Target, a DUF371 domain-containing protein: MEYSFNCYGHENVISRHKTTLEFTKGKNLTLNGDCIVGVNADFDLHSIKKFIASVKSNKKIKITIKNNEKGLKEEIKAKINPDFDSDREMVIRKSDFISKRTLAINADKSAFELNKKLIEFLKGKENKVVVTLRMGWIKLK

Starting binder, a 66-residue minibinder: QQQAEFSEEQFEDVQEEAQRTARRMQEQAQGNGADSERNLRTLREEFQELLNYLQRLQRARDRQQQ

A model of the two together, with the target as the first chain:
């Protein structure tokens, strides 16, 4: 079970926020948005809610940020927020704080911890990555 | 409904998120137009929720110290 969307880089991507990372449908990014790693995102809230429903009781998810042409990839493990309800932004947090903008909590990586080559790639406005949400690993115990 | 258990790490993380949200609010307040107003409304709401959560974490700490 998975859902994918696109987003783009921006010249002001700095990816220095130590506790969160964010994708936005907006196109504007200033240096004060140090958690934003992708702009012009094309995710659809209805489709995200379908994905959330498909995860059921196993709330563990993997979030992959990837560009195949450059061989760039990052993977984040987190716990899905079943009550996510934002049509413009999604935030992935290391903390357990939940708001309508919170897609996932208890993430193992924040914006600051992302692959440096990927972040350099995301400084280009024309550079596209695919973000994939998928059900995380399942272990008995 | 969030249930809070206190940890120093959670408190520091949420505190930092509140501070950064406040800075983004200041930036949007300087803007003009519908996008800035919508963004500010969203950030103000989240800022209040962060402050409320910090209070819940503080109360959880107080319970653990009893």
């Amino acid at each position: 079970m998975e859902y994918s969307f696109n987003c783009y880089g921006h010249e002001n991507v700095i990816s220095r926020h130590k506790t969160t990372l964010e994708f936005t449908k907006g196109k504007n990014l200033t240096l004060n948005g140090d958690c934003i790693v992708g702009v012009n995102a094309d995710f659809d809230l209805h489709s995200i809610k379908k994905f959330i429903a498909s995860v059921k009781s196993n709330k563990k998810i993997k979030i992959t940020i990837k560009n195949n042409e450059k061989g760039l990839k990052e993977e984040i493990k987190a716990k899905i927020n079943p009550d996510f309800d934002s049509d413009r932004e999604m935030v992935i947090r290391k903390s357990d704080f939940i708001s309508k903008r919170t897609l996932a909590i208890n993430a193992d990586k924040s914006a600051f911890e992302l692959n440096k080559k990927l972040i350099e790639f995301l400084k280009g406005k024309e550079n596209k990555v695919v973000v994939t949400l998928r059900m995380g690993w399942i272990k008995l115990k | 409904q969030q249930q809070a258990e206190f940890s120093e790490e959670q408190f520091e993380d949420v505190q930092e998120e509140a501070q950064r949200t406040a800075r983004r609010m200041q930036e949007q307040a300087q803007g003009n137009g519908a996008d800035s107003e919508r963004n500010l409304r969203t950030l103000r709401e989240e800022f209040q929720e962060l402050l409320n959560y910090l209070q819940r974490l503080q109360r959880a700490r107080d319970r653990q110290q009893q």

The site is built mostly from target loops, with Thr20, Glu22, Glu89 and Arg93 contributed by strands. It is largely polar and mixes acidic and basic side chains with an aromatic ring, Phe97. The binder meets it with two helices. All structures and changes in binding are computed, and none has been confirmed by measurement. Each candidate is compared with the baseline, the best design up to that point.

## Candidate 1: E17L and L50Q

E17L and L50Q are made together, and predicted binding worsens sharply. On binder helix 1, Glu17 forms a salt bridge with target Arg93 and hydrogen bonds with target Thr19 and Ser95; leucine can do neither. On helix 2, polar glutamine replaces the leucine resting against target Phe97. No reliable pose emerges, and the two effects cannot be separated.

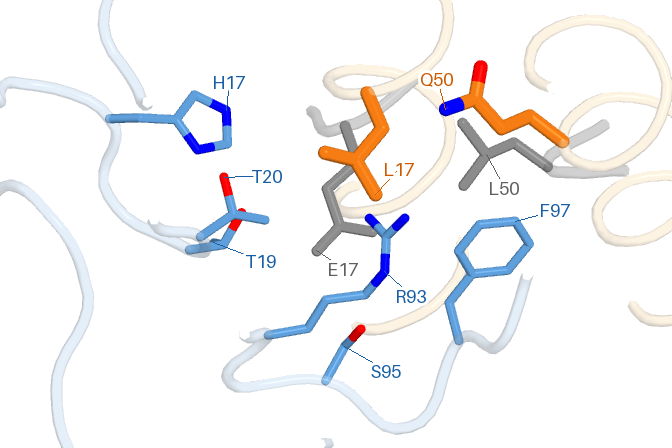
E17L and L50Q near target Arg93, Ser95 and Phe97, with old side chains gray, new ones orange and target residues blue. Throughout, dashed lines are the polar contacts of just the one model drawn; a bond that most other predictions lack is treated as absent in the text.

## Candidate 2: E17A and E46D

E17A and E46D on the binder send predicted binding far below the baseline. Alanine removes the carboxylate at position 17. Aspartate shortens the helix 2 acid that pairs with target Arg93 and Arg101 and hydrogen-bonds to target Ser99. Both acidic partners of Arg93 change at once, which may explain why the binder cannot be placed with confidence.

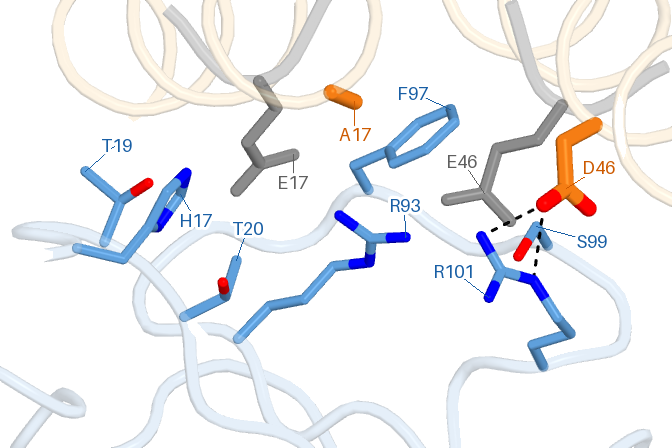
E17A and E46D near target Thr19, Arg93, Ser99 and Arg101.

## Candidate 3: R20H

The predicted effect of R20H is much stronger binding. Binder Arg20, on helix 1, forms a salt bridge with target Asp34 and a hydrogen bond with target His17. Histidine gives up both, but stays against His17, hydrogen-bonds to Asp34 and gains contact with target Cys35. A compact polar side chain may fit these loops better than a long, flexible cation. R20H enters the baseline.

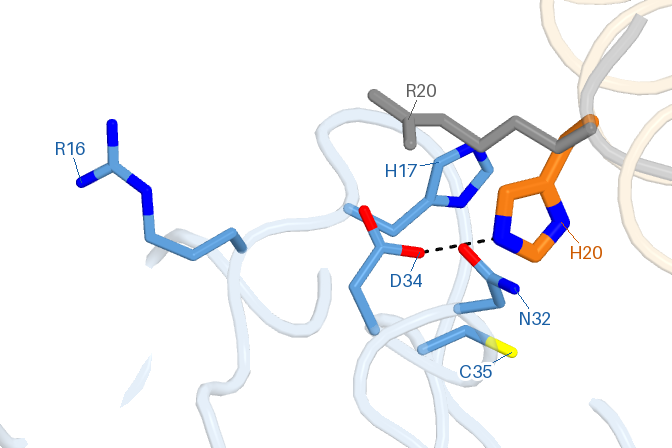
R20H beside target His17, Asp34 and Cys35.

## Candidate 4: E46D

For E46D alone, the predicted outcome is a wash. Binder Asp46 keeps both salt bridges to the target arginines and the hydrogen bond to Ser99, while losing contact with target Phe97. Charge appears to matter more than length here, which casts suspicion on E17A in candidate 2. The baseline keeps Glu46.

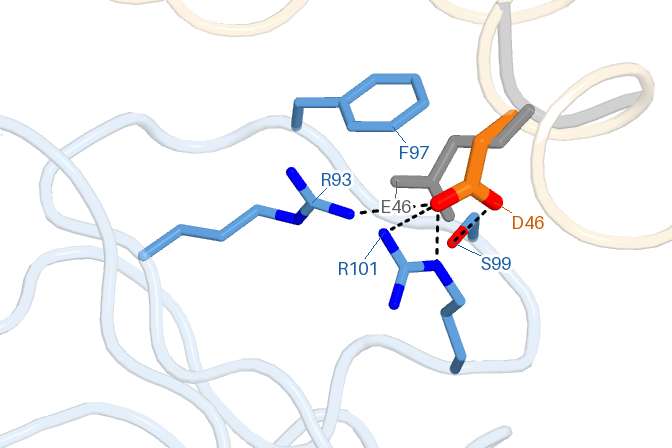
E46D among target Arg93, Phe97, Ser99 and Arg101.

## Candidate 5: D13E

With D13E, predicted binding holds. Binder Asp13, on helix 1, touches only target Thr19, whereas the longer glutamate also reaches target Lys94 and Ser95. The added contact brings no evident benefit, and the edit is set aside.

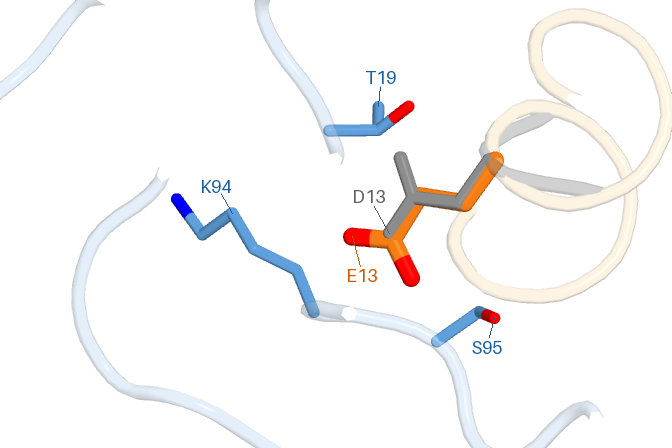
D13E beside target Thr19, Lys94 and Ser95.

## Candidate 6: E27T

E27T leaves computed binding level with the baseline. Binder Glu27, late in helix 1, hydrogen-bonds to target Thr30 and Asn32. Threonine keeps the bond to Asn32 and still lies against Thr30, suggesting that these neutral partners do not require a charge. Glu27 stays.

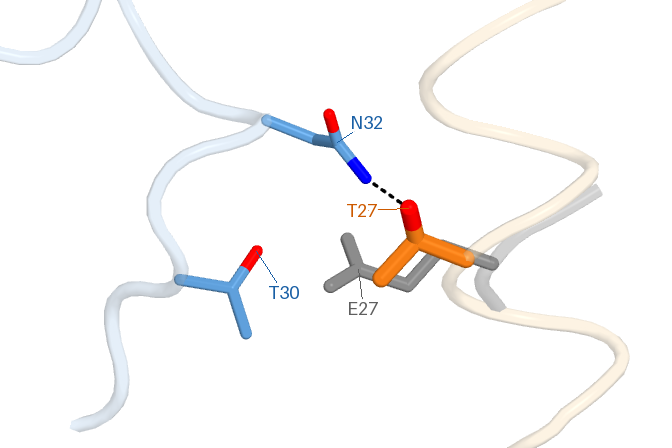
E27T beside target Thr30 and Asn32.

## Candidate 7: H20R and R24N

H20R with R24N is expected to weaken binding greatly. The first edit reverses the earlier gain. The second removes the salt bridge between binder Arg24, one turn along helix 1, and target Glu22. No dependable pose remains. Since the starting binder does dock with Arg20, the loss of Arg24 probably contributes.

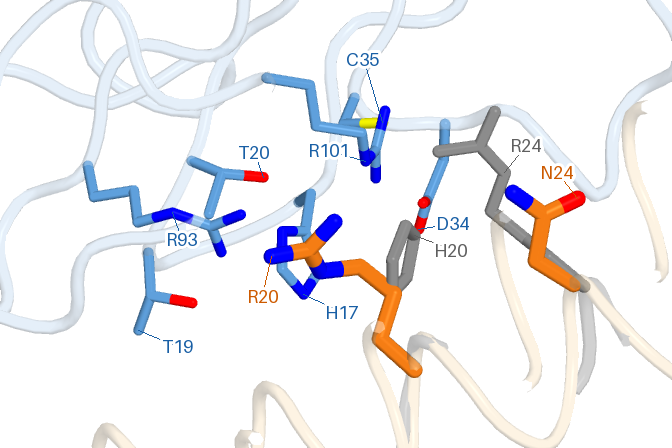
H20R and R24N laid onto the baseline's pose, near target His17, Asp34 and Arg101.

## Candidate 8: E17T, E27Y and E49V

For E17T, E27Y and E49V, the predicted outcome is a large loss, with no trustworthy pose. Threonine cannot replace the salt bridge to target Arg93, tyrosine brings bulk to target Thr30 and Asn32, and valine shortens a helix 2 side chain touching target Phe97. No edit is isolated, but removal of binder Glu17 again accompanies a collapse.

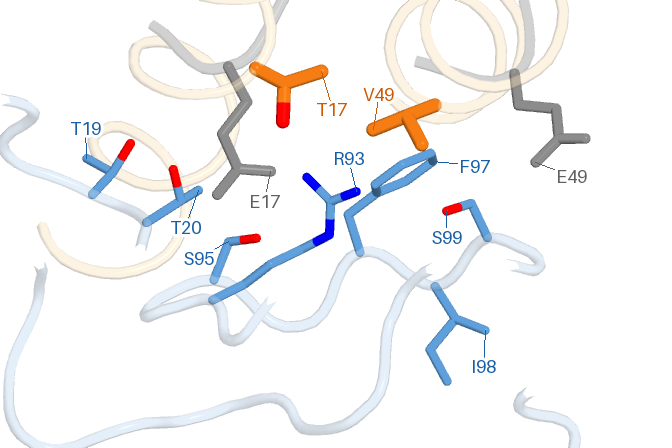
E17T and E49V laid onto the baseline's pose, near target Arg93, Ser95 and Phe97.

## Candidate 9: R24Y

With R24Y, predicted binding worsens. Binder Arg24 pairs with target Glu22, though it also lies near the like charge of target Arg101. Tyrosine removes both interactions and only grazes target Ile36. The salt bridge seems to be worth more than the repulsion costs, so Arg24 stays.

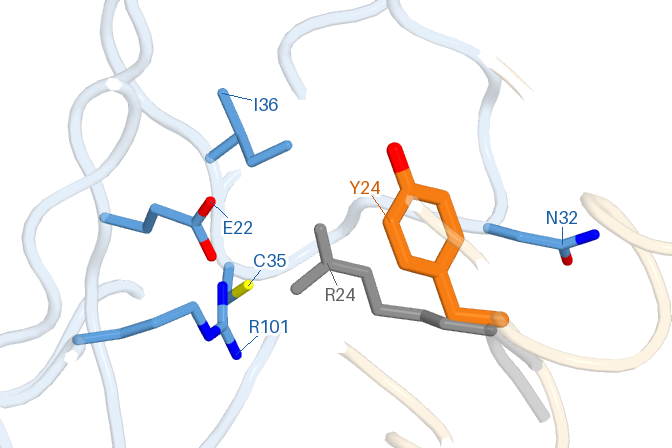
R24Y near target Glu22, Ile36 and Arg101.

## Candidate 10: E16I and A34E

E16I and A34E leave modelled binding flat. In the baseline, Glu16 of helix 1 hydrogen-bonds to target His17 and touches target Thr19; isoleucine keeps only the Thr19 contact. Binder position 34, on helix 2, has no lasting contact as either residue. The hydrogen bond looks dispensable, but neither edit is kept.

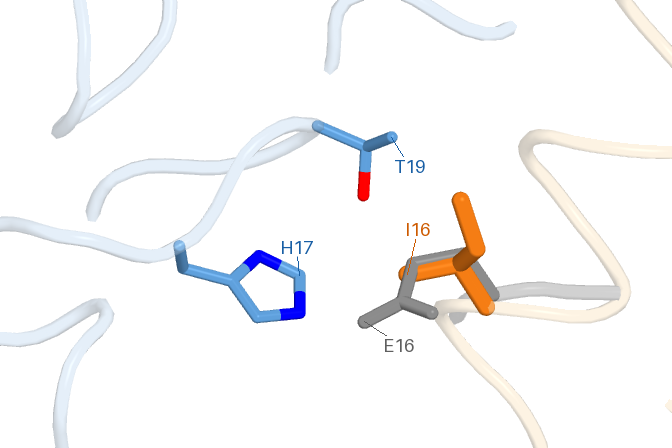
E16I beside target His17 and Thr19.

## Candidate 11: R24L, E46L and L50I

The predicted effect of R24L, E46L and L50I is far weaker binding. The leucines erase salt bridges to target Glu22, Arg93 and Arg101, while isoleucine reshapes the contact with target Phe97. The pose becomes uncertain, plausibly because hydrophobic side chains leave those target charges without partners.

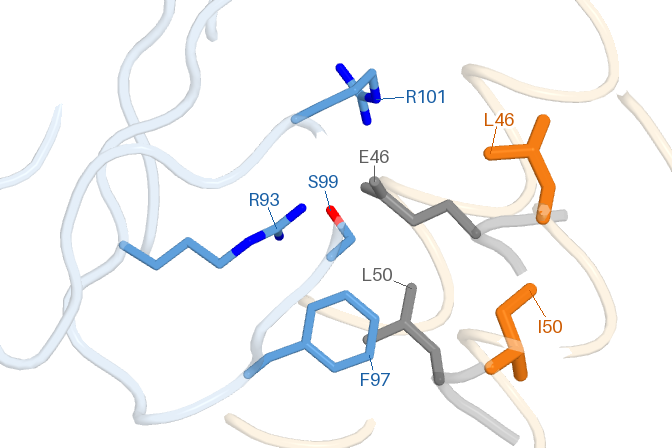
E46L and L50I near target Arg93, Phe97 and Arg101.

## Candidate 12: H20Q and T42I

For H20Q and T42I, the computed outcome is a draw. Glutamine reproduces the histidine's contacts with target His17 and Cys35 and its hydrogen bond to target Asp34, so a ring seems unnecessary. On helix 2, binder Thr42 leans on target Arg101, which isoleucine only brushes. The baseline is unchanged.

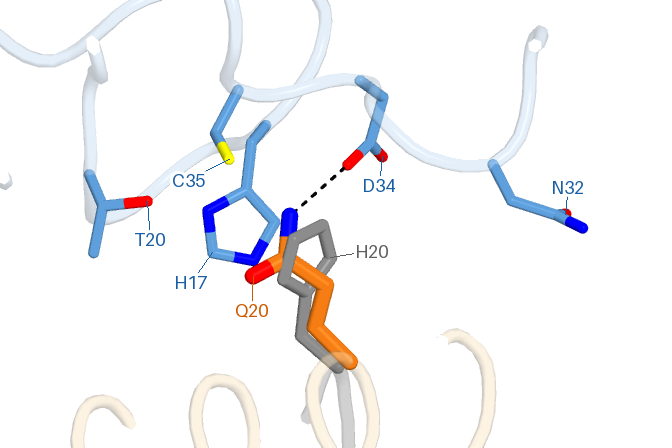
H20Q beside target His17, Asp34 and Cys35.

## Candidate 13: L50A

With L50A, predicted binding holds steady. Alanine still touches target Phe97, so the bulk of binder Leu50 appears to add little. Leucine is retained.

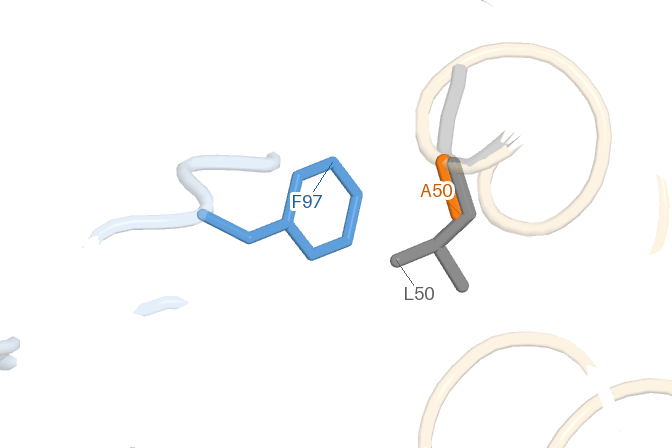
L50A beside target Phe97.

## Candidate 14: D13F, A22G and D35E

D13F, A22G and D35E raise predicted binding above the baseline. Binder Phe13 spans target Thr19, Lys94 and Ser95, as glutamate did without benefit, though a ring may cover them better. Binder position 22, on helix 1, makes no sustained contact before or after. On helix 2, Glu35 gains a hydrogen bond to target Asn28 that aspartate lacked. The credit cannot be divided, and all three edits are kept.

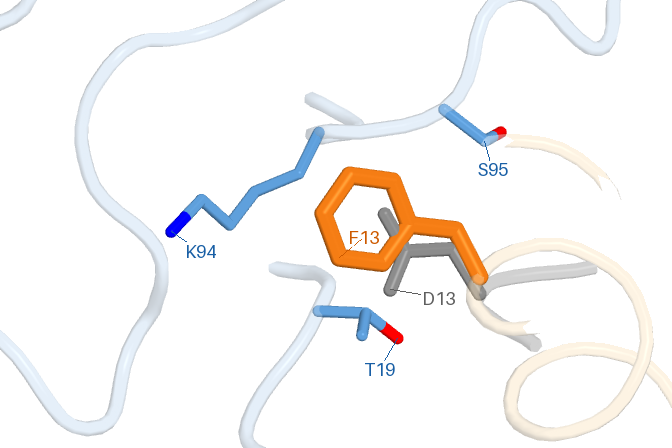
D13F beside target Thr19, Lys94 and Ser95.

## Candidate 15: E27D and N39L

E27D with N39L is expected to strengthen binding. Binder Asp27 preserves the hydrogen bonds to target Thr30 and Asn32, and Leu39, on helix 2, just reaches target Glu89. Nearby, binder Glu35 trades target Asn28 for a salt bridge with target Arg88, despite nearing Glu89, and binder Arg38 pairs with Glu89. Binder Glu46 loses some packing against target Arg101 but keeps the salt bridge. The new ion pairs may explain the gain better than either edit's own contacts. Both edits join the baseline.

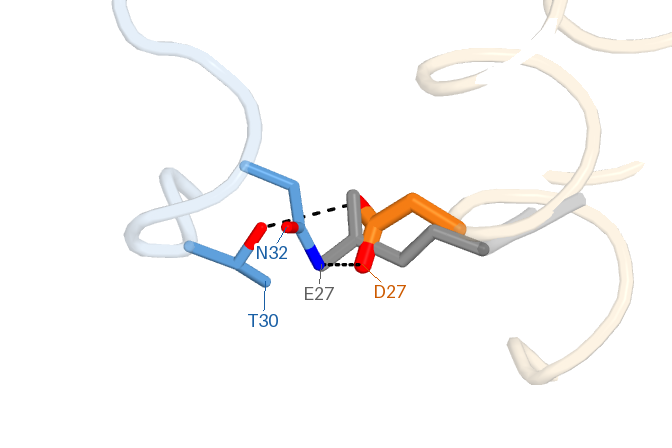
E27D beside target Thr30 and Asn32.

## Candidate 16: Q10Y, E46G and L50A

For Q10Y, E46G and L50A, the predicted outcome is a heavy loss, without a credible pose. Tyrosine replaces the helix 1 glutamine that hydrogen-bonds to the backbone of target Asp96. Glycine removes the acid between target Arg93 and Arg101 and may loosen helix 2. L50A was tolerated earlier, making the other two edits the likelier causes.

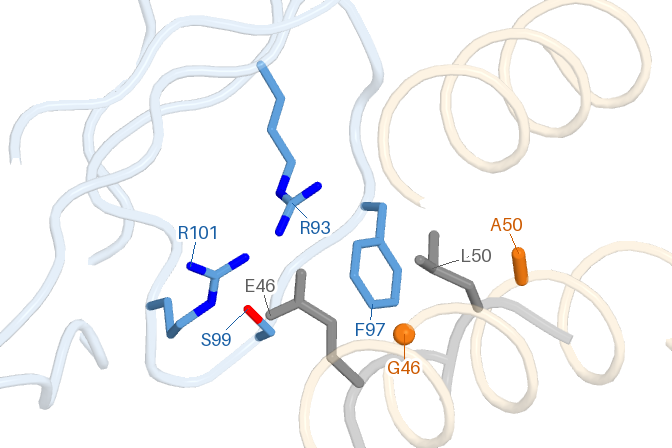
E46G and L50A laid onto the baseline's pose, near target Arg93, Phe97 and Arg101.

## Candidate 17: H20E, D27Q and E46D

With H20E, D27Q and E46D, predicted binding falls steeply. Binder Glu20 loses contact with target Cys35 and sets a negative charge beside target Asp34, where histidine made a hydrogen bond. Binder Gln27 loses the bonds to target Thr30 and Asn32. Binder Asp46 keeps its salt bridges, as it did when tolerated alone, so the damage probably lies on helix 1.

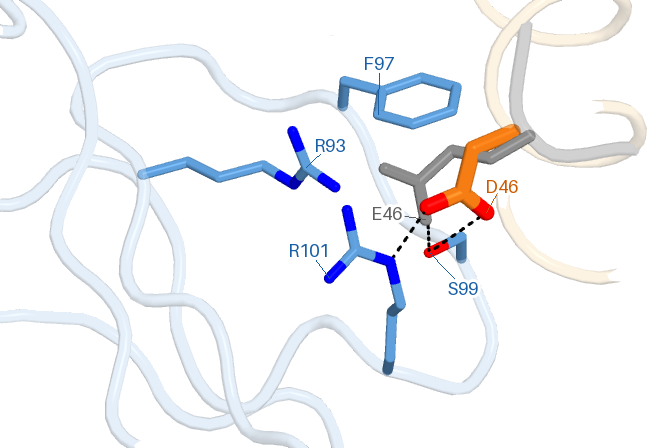
E46D among target Arg93, Phe97, Ser99 and Arg101.

## Candidate 18: E49G

E49G leaves predicted binding about level. Glycine scarcely meets target Phe97, against which binder Glu49 rests. Binder Glu46 also loses contact with that ring, and binder Asp27 some packing against target Thr30. These contacts appear secondary, and the edit is not adopted.

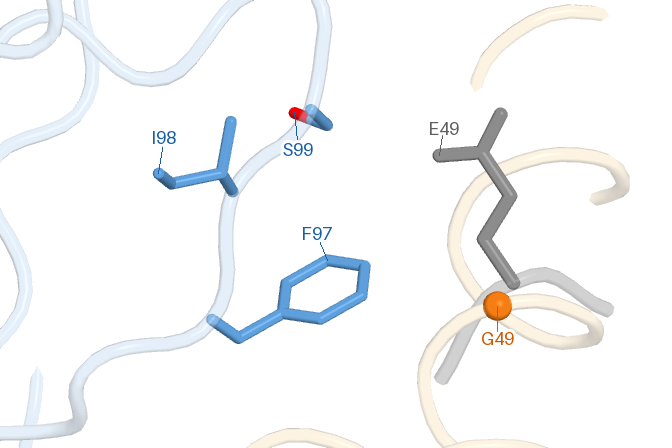
E49G beside target Phe97, Ile98 and Ser99.

## What the target wants from a binder

The best design is candidate 15, which carries D13F, R20H, A22G, E27D, D35E and N39L. It is predicted to bind far better than the starting binder, with a confidently modelled interface.

Final binder: QQQAEFSEEQFEFVQEEAQHTGRRMQDQAQGNGAESERLLRTLREEFQELLNYLQRLQRARDRQQQ

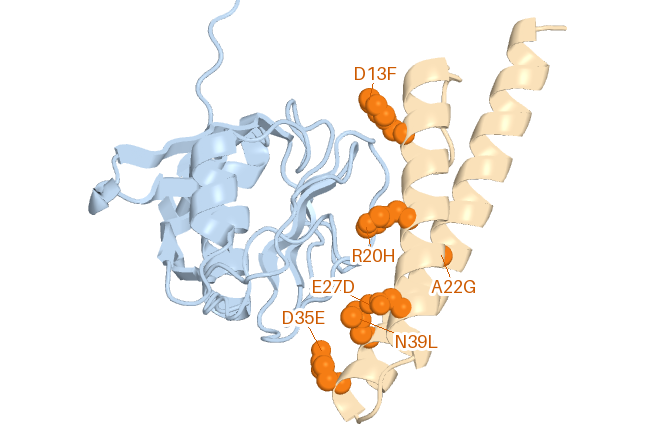
The final complex, with the target pale blue, the binder pale orange and side chains that differ from the start as orange spheres.

The predictions favor a core of complementary charges: binder Glu17 facing target Arg93, an acid of either length at binder position 46 between target Arg93 and Arg101, and binder Arg24 facing target Glu22. The case for the two acids rests on combined edits. At binder position 20, the predictions favor a neutral hydrogen-bond donor, histidine or glutamine, against target His17, Asp34 and Cys35.

Around this core, the favored design has a short polar side chain at binder position 27 for target Thr30 and Asn32, and binder Glu35 and Arg38 paired with target Arg88 and Glu89. Binder Phe13 covers target Thr19, Lys94 and Ser95, while binder Gln10 and Tyr53 hydrogen-bond to target Asp96; none of these three is tested alone. Binder positions 49 and 50 each tolerate a small residue beside target Phe97.

The predictions argue against uncharged replacements at binder positions 17, 24 and 46, against arginine at position 20, and probably against an acid there, next to target Asp34.